The target is a FecR domain-containing protein from Myxococcota, or possibly one domain of it: MISRRSALLSLMGAAAAVALPRRAQASIARAVTLKELSADSQISVVGTALDAQSRWETVAGRKRIVTTTRLRVNETIAGSAPGAELLVRTLGGQVGDVGQVVHGEALLLIGEDSVLFLADIGGGEHAVSAMAQGHYPIRGTLRPSPRLSELRGVAGSAVQDLVGQSLSEARRRIQGAWRAR

The starting design is a 70-residue minibinder: MILSEKFVTFEGHDVKVIKEQEGNTIYVIVDNLDTGMQLTIEIYFLDKSLIDEVDEDWALDAMDRFFKFQ

Predicted structure:
Amino acid sequence: MISRRSALLSLMGAAAAVALPRRAQASIARAVTLKELSADSQISVVGTALDAQSRWETVAGRKRIVTTTRLRVNETIAGSAPGAELLVRTLGGQVGDVGQVVHGEALLLIGEDSVLFLADIGGGEHAVSAMAQGHYPIRGTLRPSPRLSELRGVAGSAVQDLVGQSLSEARRRIQGAWRAR
Amino acid sequence: MILSEKFVTFEGHDVKVIKEQEGNTIYVIVDNLDTGMQLTIEIYFLDKSLIDEVDEDWALDAMDRFFKFQ
Repeated sequence: MISRRSALLSLMGAAAAVALPRRAQASIARAVTLKELSADSQISVVGTALDAQSRWETVAGRKRIVTTTRLRVNETIAGSAPGAELLVRTLGGQVGDVGQVVHGEALLLIGEDSVLFLADIGGGEHAVSAMAQGHYPIRGTLRPSPRLSELRGVAGSAVQDLVGQSLSEARRRIQGAWRAR
Repeated sequence: MILSEKFVTFEGHDVKVIKEQEGNTIYVIVDNLDTGMQLTIEIYFLDKSLIDEVDEDWALDAMDRFFKFQ
């Protein structure tokens, strides 16, 4: 089952509003414009996910699962990539008998090409800016990230500018947004 | 089933952290009460004995990337 609480309470109050339990399976984010996404990123690339490894990471004595994906940089759309390959770190994954999903995080599938907006987080690693809003698989055109539907509140975001576009048109839009930063 | 609910201040925001259990799955919901942003983390266990080891405080650290966009 999927829980939720504040959404349930608001929907179950005096008004018997139709409760969609999506809040127990979703995060609520702020829609980022393409300009904001560009400003928060150090690079934007077309890359191929080559392999990934999930591991426990300890921060301030607390453990969480992260996944590091090795990404081949096929093209730098904007910014300067530090090399031919990058490490992309996303939250979640599975180690042994424990799995974690951060709802709305980018999910890179091995062998798939994507447009990515990346922020330097140190240690040679990069995060995907704005989670799923910064990740666009390429399948003919740019497609939504697998977990984008798990982000609520992102209508009118960069997603509207990029999903459905050819790579050529997306590149122009991204480069334009980068120049206007 | 809600296991806990606590209110904390994180990076200058009022935040509510809810930990809920359904079977072998713990949901940690971090709700930024000032902005309405919410991060939902699902933690699932193949071995139920591990459920009591969930430490929801790491969810606050994980939100750091979200807070950069406020």

The site centres on the target stretch from Asp97 to His103. The binder's fourth strand runs alongside it, joined by backbone hydrogen bonds, and also meets the target loop around Ile28. The binder's helix lies against target Arg62, Arg64, Gln100 and Met131. Every structure and every effect on binding described here comes from a computer prediction, not a measurement.

## Candidate 1: I18Y and I41M

What happens when I18Y in the binder's second strand is paired with I41M in its fourth?

Result: The pair is predicted to diminish binding. Position 18 makes no lasting contact with the target as either residue, and Met41 rests against target Val102 just as isoleucine does. Methionine is more flexible and tyrosine bulkier than isoleucine, but the contacts do not explain the loss. The starting design remains the running best.

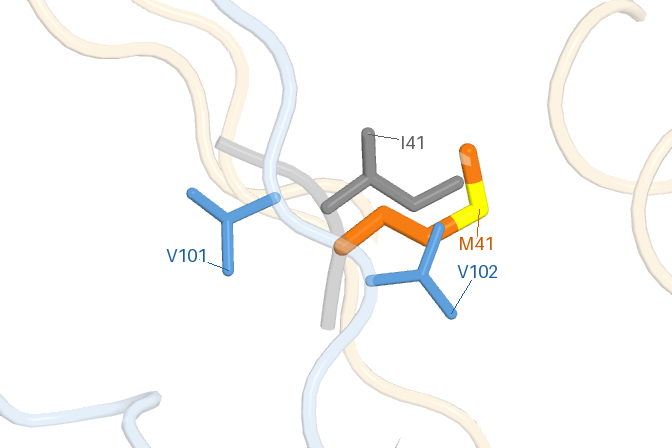
I41M beside target Val101 and Val102, with the old side chain in gray, the new one in orange and target residues in blue. In every panel, a dashed line is a polar contact in that particular model; the discussion ignores those that don't recur across predictions.

## Candidate 2: I41V

How does the smaller valine of I41V fare at the same position?

Result: Predicted binding is essentially unchanged. Binder Val41 still reaches target Val102. Both valine and isoleucine are branched, nonpolar residues suited to strands, so the missing carbon seems dispensable. The replacement is not kept.

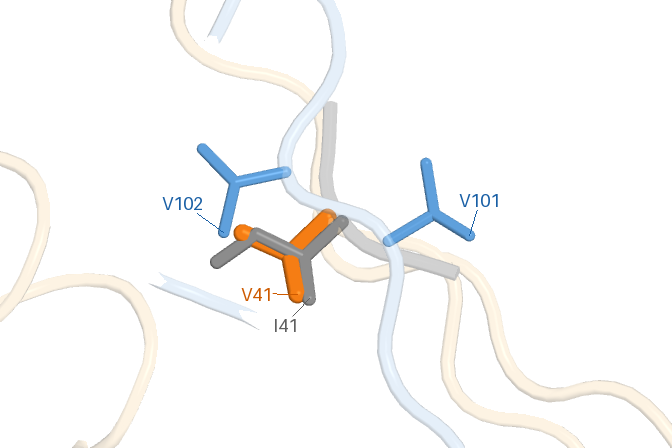
I41V with target Val101 and Val102.

## Candidate 3: I18W and L46P

What follows from I18W together with L46P, in the loop after the fourth strand?

Result: These replacements are predicted to diminish binding, and both are dropped. Binder Trp18 stays clear of the target. Pro46 still touches target Asp97 but loses leucine's backbone hydrogen bond to it, and proline has no amide hydrogen to donate. Binder Tyr44 also loses its side-chain contacts with target Gln94 and Gly99. The strand's end probably loosens, though Trp18 may share the blame.

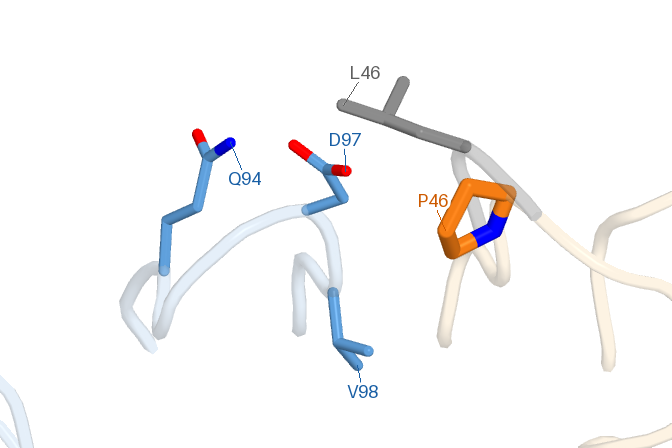
L46P near target Gln94, Asp97 and Val98.

## Candidate 4: E20K and Y44K

What do two lysines do, E20K in the second strand and Y44K in the fourth?

Result: The combination is predicted to diminish binding and is set aside. Binder Lys44 keeps the backbone hydrogen bond to target Gly99, but tyrosine's fit against that glycine and its hydrogen bond to target Gln94 disappear. Binder Lys20 only grazes target Ala24. Losing the ring is a plausible cause, though the charge reversal at position 20 could also matter.

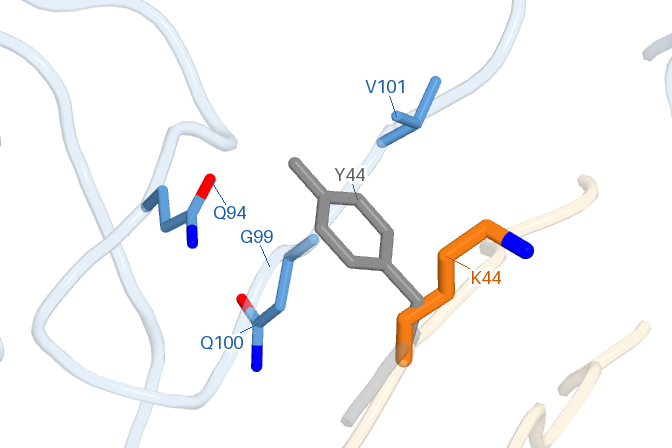
Y44K among target Gln94, Gly99, Gln100 and Val101.

## Candidate 5: M37E

Does M37E, an acidic replacement early in the fourth strand, make a difference?

Result: It is predicted to leave binding about the same. Binder Met37 only brushes target Ile28, Ala29 and Arg30. Glutamate likewise skims Ile28 and Arg30, forming no salt bridge with the arginine. The running best stands.

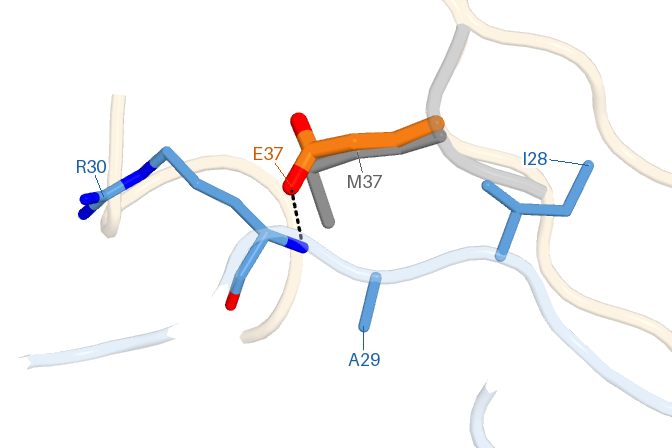
M37E beside target Ile28, Ala29 and Arg30.

## Candidate 6: E22A

What comes of removing a charge from the second strand with E22A?

Result: No appreciable change in binding is predicted. Neither glutamate nor alanine holds a contact with the target here, which probably explains the indifference. The binder keeps Glu22.

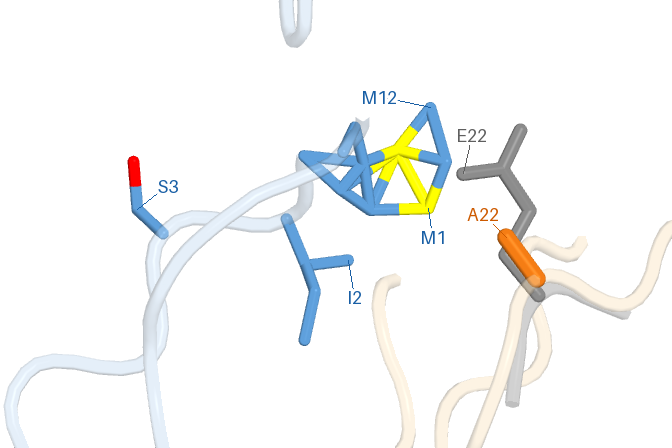
E22A shown with target Met1, Ile2, Ser3 and Met12.

## Candidate 7: F45Y

How does the design respond to F45Y, which adds a hydroxyl at the end of the fourth strand?

Result: The replacement is predicted to boost binding, and this candidate becomes the running best. Either ring lies against target Val98, so the nonpolar contact is preserved. The hydroxyl might suit a partly exposed position, but it makes no new hydrogen bond to the target, and the contacts leave the gain unexplained.

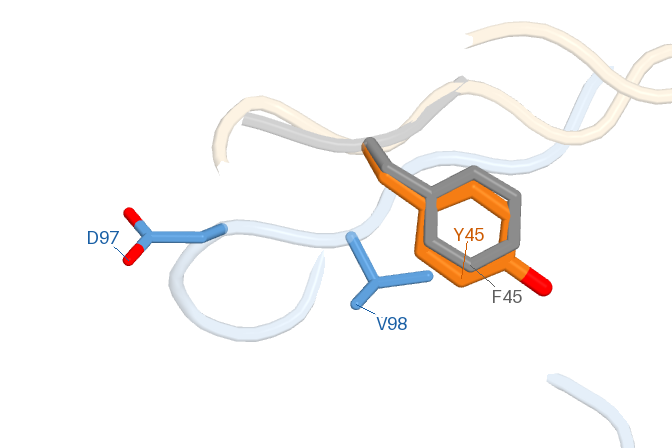
F45Y next to target Asp97 and Val98.

## Candidate 8: Q38S and R65Y

What is the effect of Q38S in the fourth strand combined with R65Y in the helix?

Result: Together they are predicted to boost binding, and both join F45Y in the running best. Binder Ser38 preserves glutamine's backbone hydrogen bond and contact with target Ile28. At position 65, arginine leans on target Ile121, whereas tyrosine settles against target Leu91. Binder Phe66 also gains a contact with target Val102. An aromatic ring plausibly suits this nonpolar patch better than a charged chain, but neither replacement is tested alone.

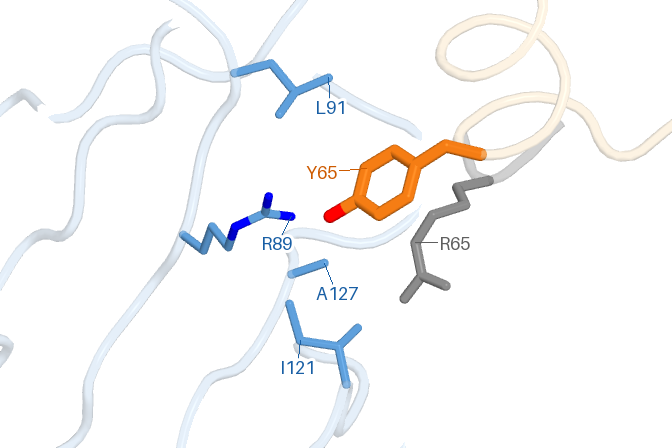
R65Y among target Arg89, Leu91, Ile121 and Ala127.

## Candidate 9: L39F and Y65Q

What if the fourth strand gains a ring through L39F while the helix loses one through Y65Q?

Result: The pair is predicted to diminish binding sharply and is discarded. Binder Phe39 touches target Val102, as leucine does. Gln65 makes only glancing contact with target Arg89, Leu91 and Ala127, and binder Phe66 loses touch with target Val102 and Glu105. Crowding at 39 or weaker packing at 65 could be responsible, and this candidate cannot separate them.

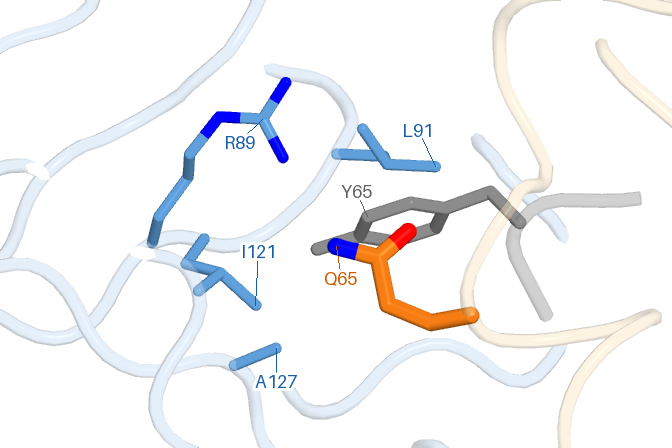
Y65Q with target Arg89, Leu91, Ile121 and Ala127.

## Candidate 10: Y44A

What does Y44A do by itself, trimming a fourth-strand side chain to a methyl group?

Result: Alanine is predicted to diminish binding, so the binder keeps Tyr44. The backbone hydrogen bond to target Gly99 survives, but the ring's contact with Gly99 and the hydrogen bond to target Gln94 do not. Glycine leaves the backbone exposed for a flat ring to cover. This single replacement suggests that tyrosine adds something beyond strand pairing.

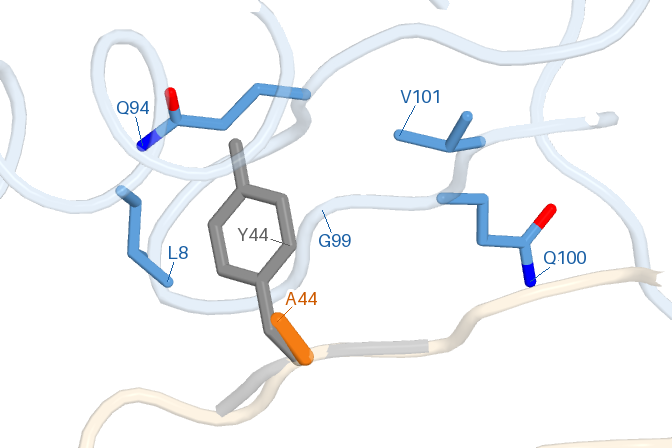
Y44A near target Gln94, Gly99, Gln100 and Val101.

## Candidate 11: I43L and Y44H

How do the neighbouring fourth-strand replacements I43L and Y44H perform?

Result: They are predicted to diminish binding greatly, and neither is kept. Binder Leu43 maintains isoleucine's contact with target Gln100. His44, like lysine and alanine, retains only the backbone bond to target Gly99, so its smaller ring apparently cannot stand in for tyrosine. Binder Phe66 also pulls away from target Leu91, Val102 and Glu105. Leucine's weaker preference for strands may add to the loss.

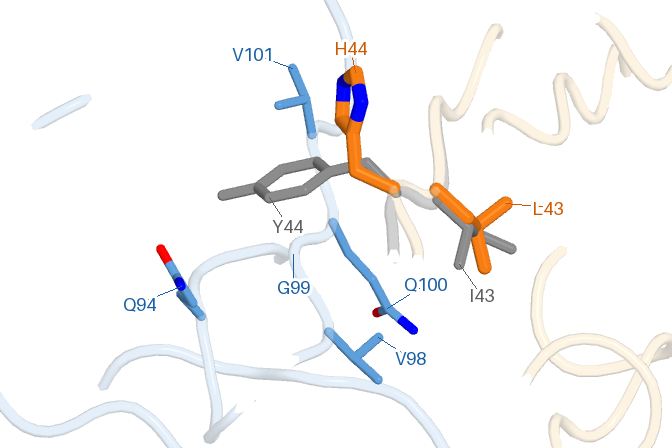
Y44H and I43L alongside target Gln94 and Val98 through Val101.

## Candidate 12: D61S and F66H

What happens when the helix takes both D61S and F66H?

Result: This candidate is predicted to diminish binding, leaving the running best in place. Binder position 61 is barely in reach of target Arg64 as either residue. Phe66 nestles among target Leu91, Val102, Glu105 and Met131. Histidine keeps Leu91 and Met131 and hydrogen bonds to Glu105, but loses Val102. The polar bond may be poor compensation in a mostly nonpolar spot, although D61S could contribute.

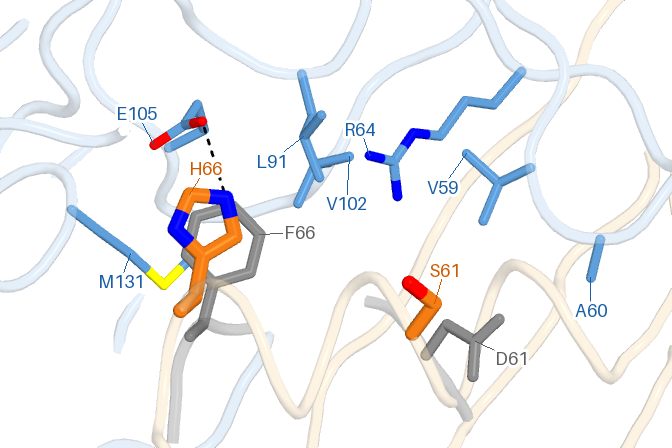
F66H and D61S with target Arg64, Leu91, Val102, Glu105 and Met131.

## Candidate 13: D31E and S38G

Where does D31E in the third strand, together with S38G in the fourth, leave the design?

Result: Predicted binding holds roughly level, and the pair is not adopted. Binder position 31 stays off the target. Gly38 gives up serine's packing against target Ile28 but retains the backbone hydrogen bond, suggesting that the backbone matters most here. Elsewhere, binder Asp61 gains a salt bridge to target Arg62, which could mask a small cost.

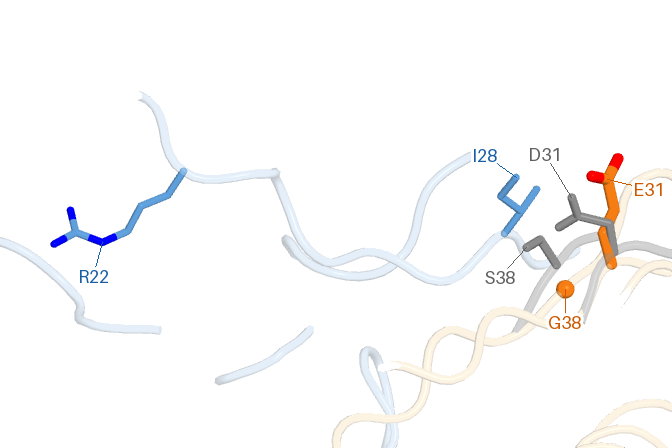
S38G and D31E with target Arg22 and Ile28.

## Candidate 14: M37E

Does M37E behave differently now that the running best carries F45Y, Q38S and R65Y?

Result: Again, binding is predicted to stay much as it is. Binder Met37 now rests on target Ala29, and glutamate trades that for faint contacts with target Ile28 and Arg30. The Ala29 contact seems to count for little. The replacement is not kept.

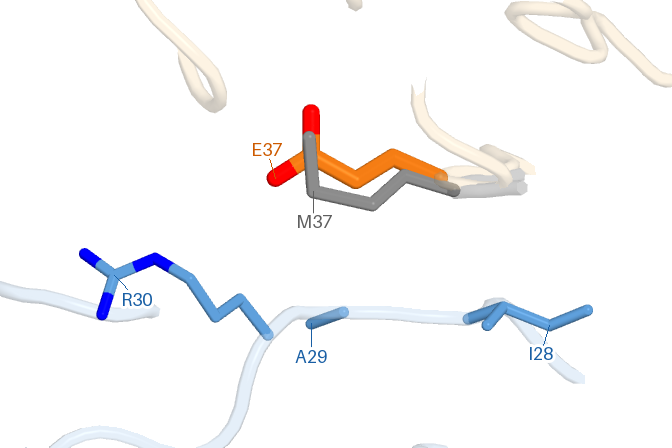
M37E near target Ile28, Ala29 and Arg30.

## Candidate 15: M37E and F69Y

What about M37E combined with F69Y, near the binder's C-terminus?

Result: The pair is predicted to boost binding, and both replacements enter the running best. Binder Glu37 again only skims target Ile28 and Arg30, and position 69 has no persistent target contact with either ring. Target Arg62 switches its salt bridge from binder Asp55 to Asp61, and binder Glu42 settles against target His103. Since M37E alone is neutral, F69Y or the combination probably matters, but the contacts offer no direct explanation.

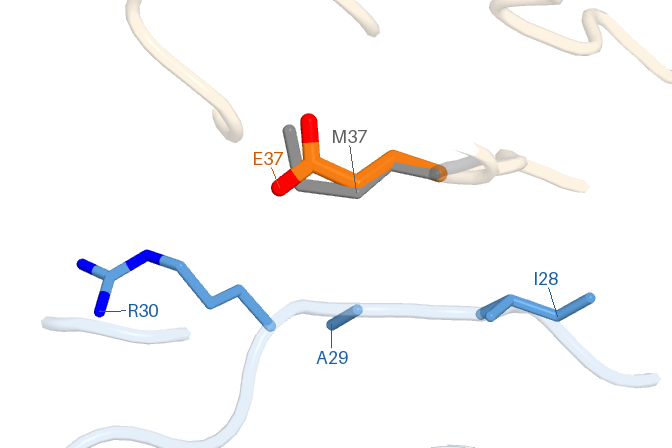
M37E with target Ile28, Ala29 and Arg30.

## Candidate 16: G36F and W58D

How does the design take G36F in the fourth strand along with W58D in the helix?

Result: These replacements are predicted to diminish binding severely and are dropped. Binder Phe36, like glycine, hardly reaches target Ile28. Trp58 lies against target Arg64 and Gln100, whose long side chains suit a broad ring. Aspartate instead hydrogen bonds to the backbone of target Lys63, and binder Phe66 loses target Leu91, Val102 and Glu105. Removing tryptophan may unseat the helix, though replacing glycine could also strain the fold.

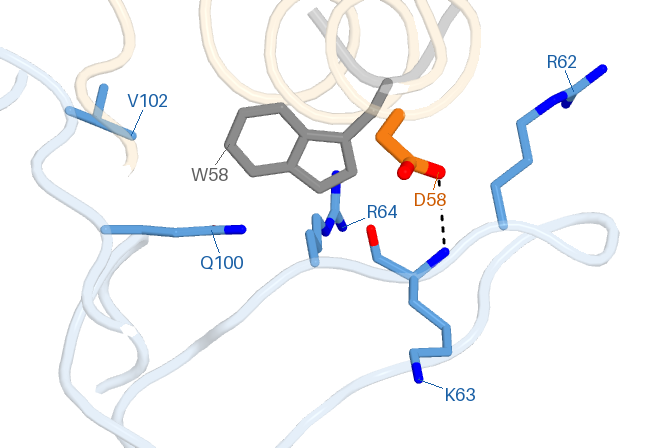
W58D among target Arg62, Lys63, Arg64 and Gln100.

## Candidate 17: L39F

What does the fourth-strand replacement L39F do alone?

Result: It is predicted to diminish binding sharply, so Leu39 stays. Binder Phe39 still touches target Val102, while binder Phe67 loses target Ala29 and Tyr69 picks up target Ile121. The larger ring may crowd the interface and shift the helix end. L39F could therefore account for candidate 9's loss, leaving the cost of Y65Q unknown.

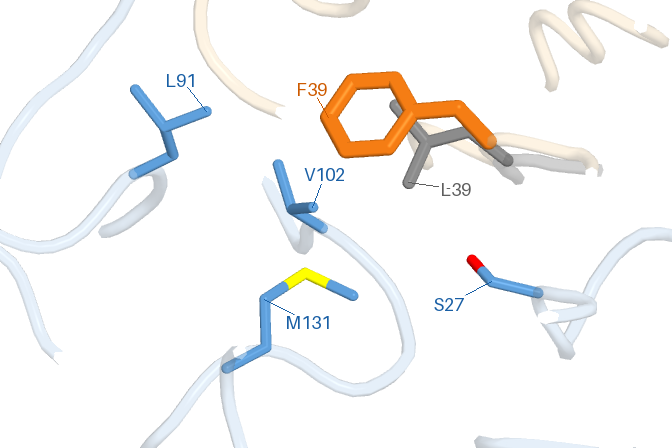
L39F among target Ser27, Leu91, Val102 and Met131.

## The best design

Candidate 15 is the best overall, carrying M37E, Q38S, F45Y, R65Y and F69Y. Together these are predicted to boost binding greatly over the starting design, and the interface is modelled with confidence.

Its sequence is: MILSEKFVTFEGHDVKVIKEQEGNTIYVIVDNLDTGESLTIEIYYLDKSLIDEVDEDWALDAMDYFFKYQ

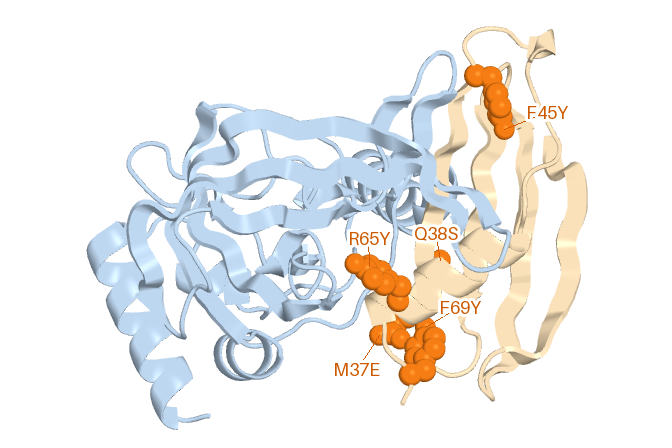
The whole final complex, with the target in pale blue, the binder in pale orange and side chains that differ from the start as orange spheres.

## What this target wants

The predictions favor a binder strand with intact backbone hydrogen bonds, from positions 38, 40, 42, 44 and 46 to target Ile28, His103, Val101, Gly99 and Asp97, respectively. Along it, they favor leucine at 39 against target Val102, isoleucine or valine at 41, and tyrosine at 45 against target Val98. Tyrosine is also preferred at 44, although only its backbone bond persists in the final model. Positions 37 and 38 appear tolerant.

On the helix, the favored designs have aromatic side chains: Trp58 against target Arg64 and Gln100, Tyr65 against Leu91 with a hydrogen bond to Arg89, and Phe66 among Leu91, Val102, Glu105 and Met131. Binder Asp61 complements target Arg62. Tyr69 is retained without a clear interface role.

The clearest replacements to avoid are phenylalanine at 39 and alanine at 44. With less certainty, because they are tested only in pairs, the predictions also disfavor proline at 46, lysine or histidine at 44, and polar replacements for the rings at 58 and 66.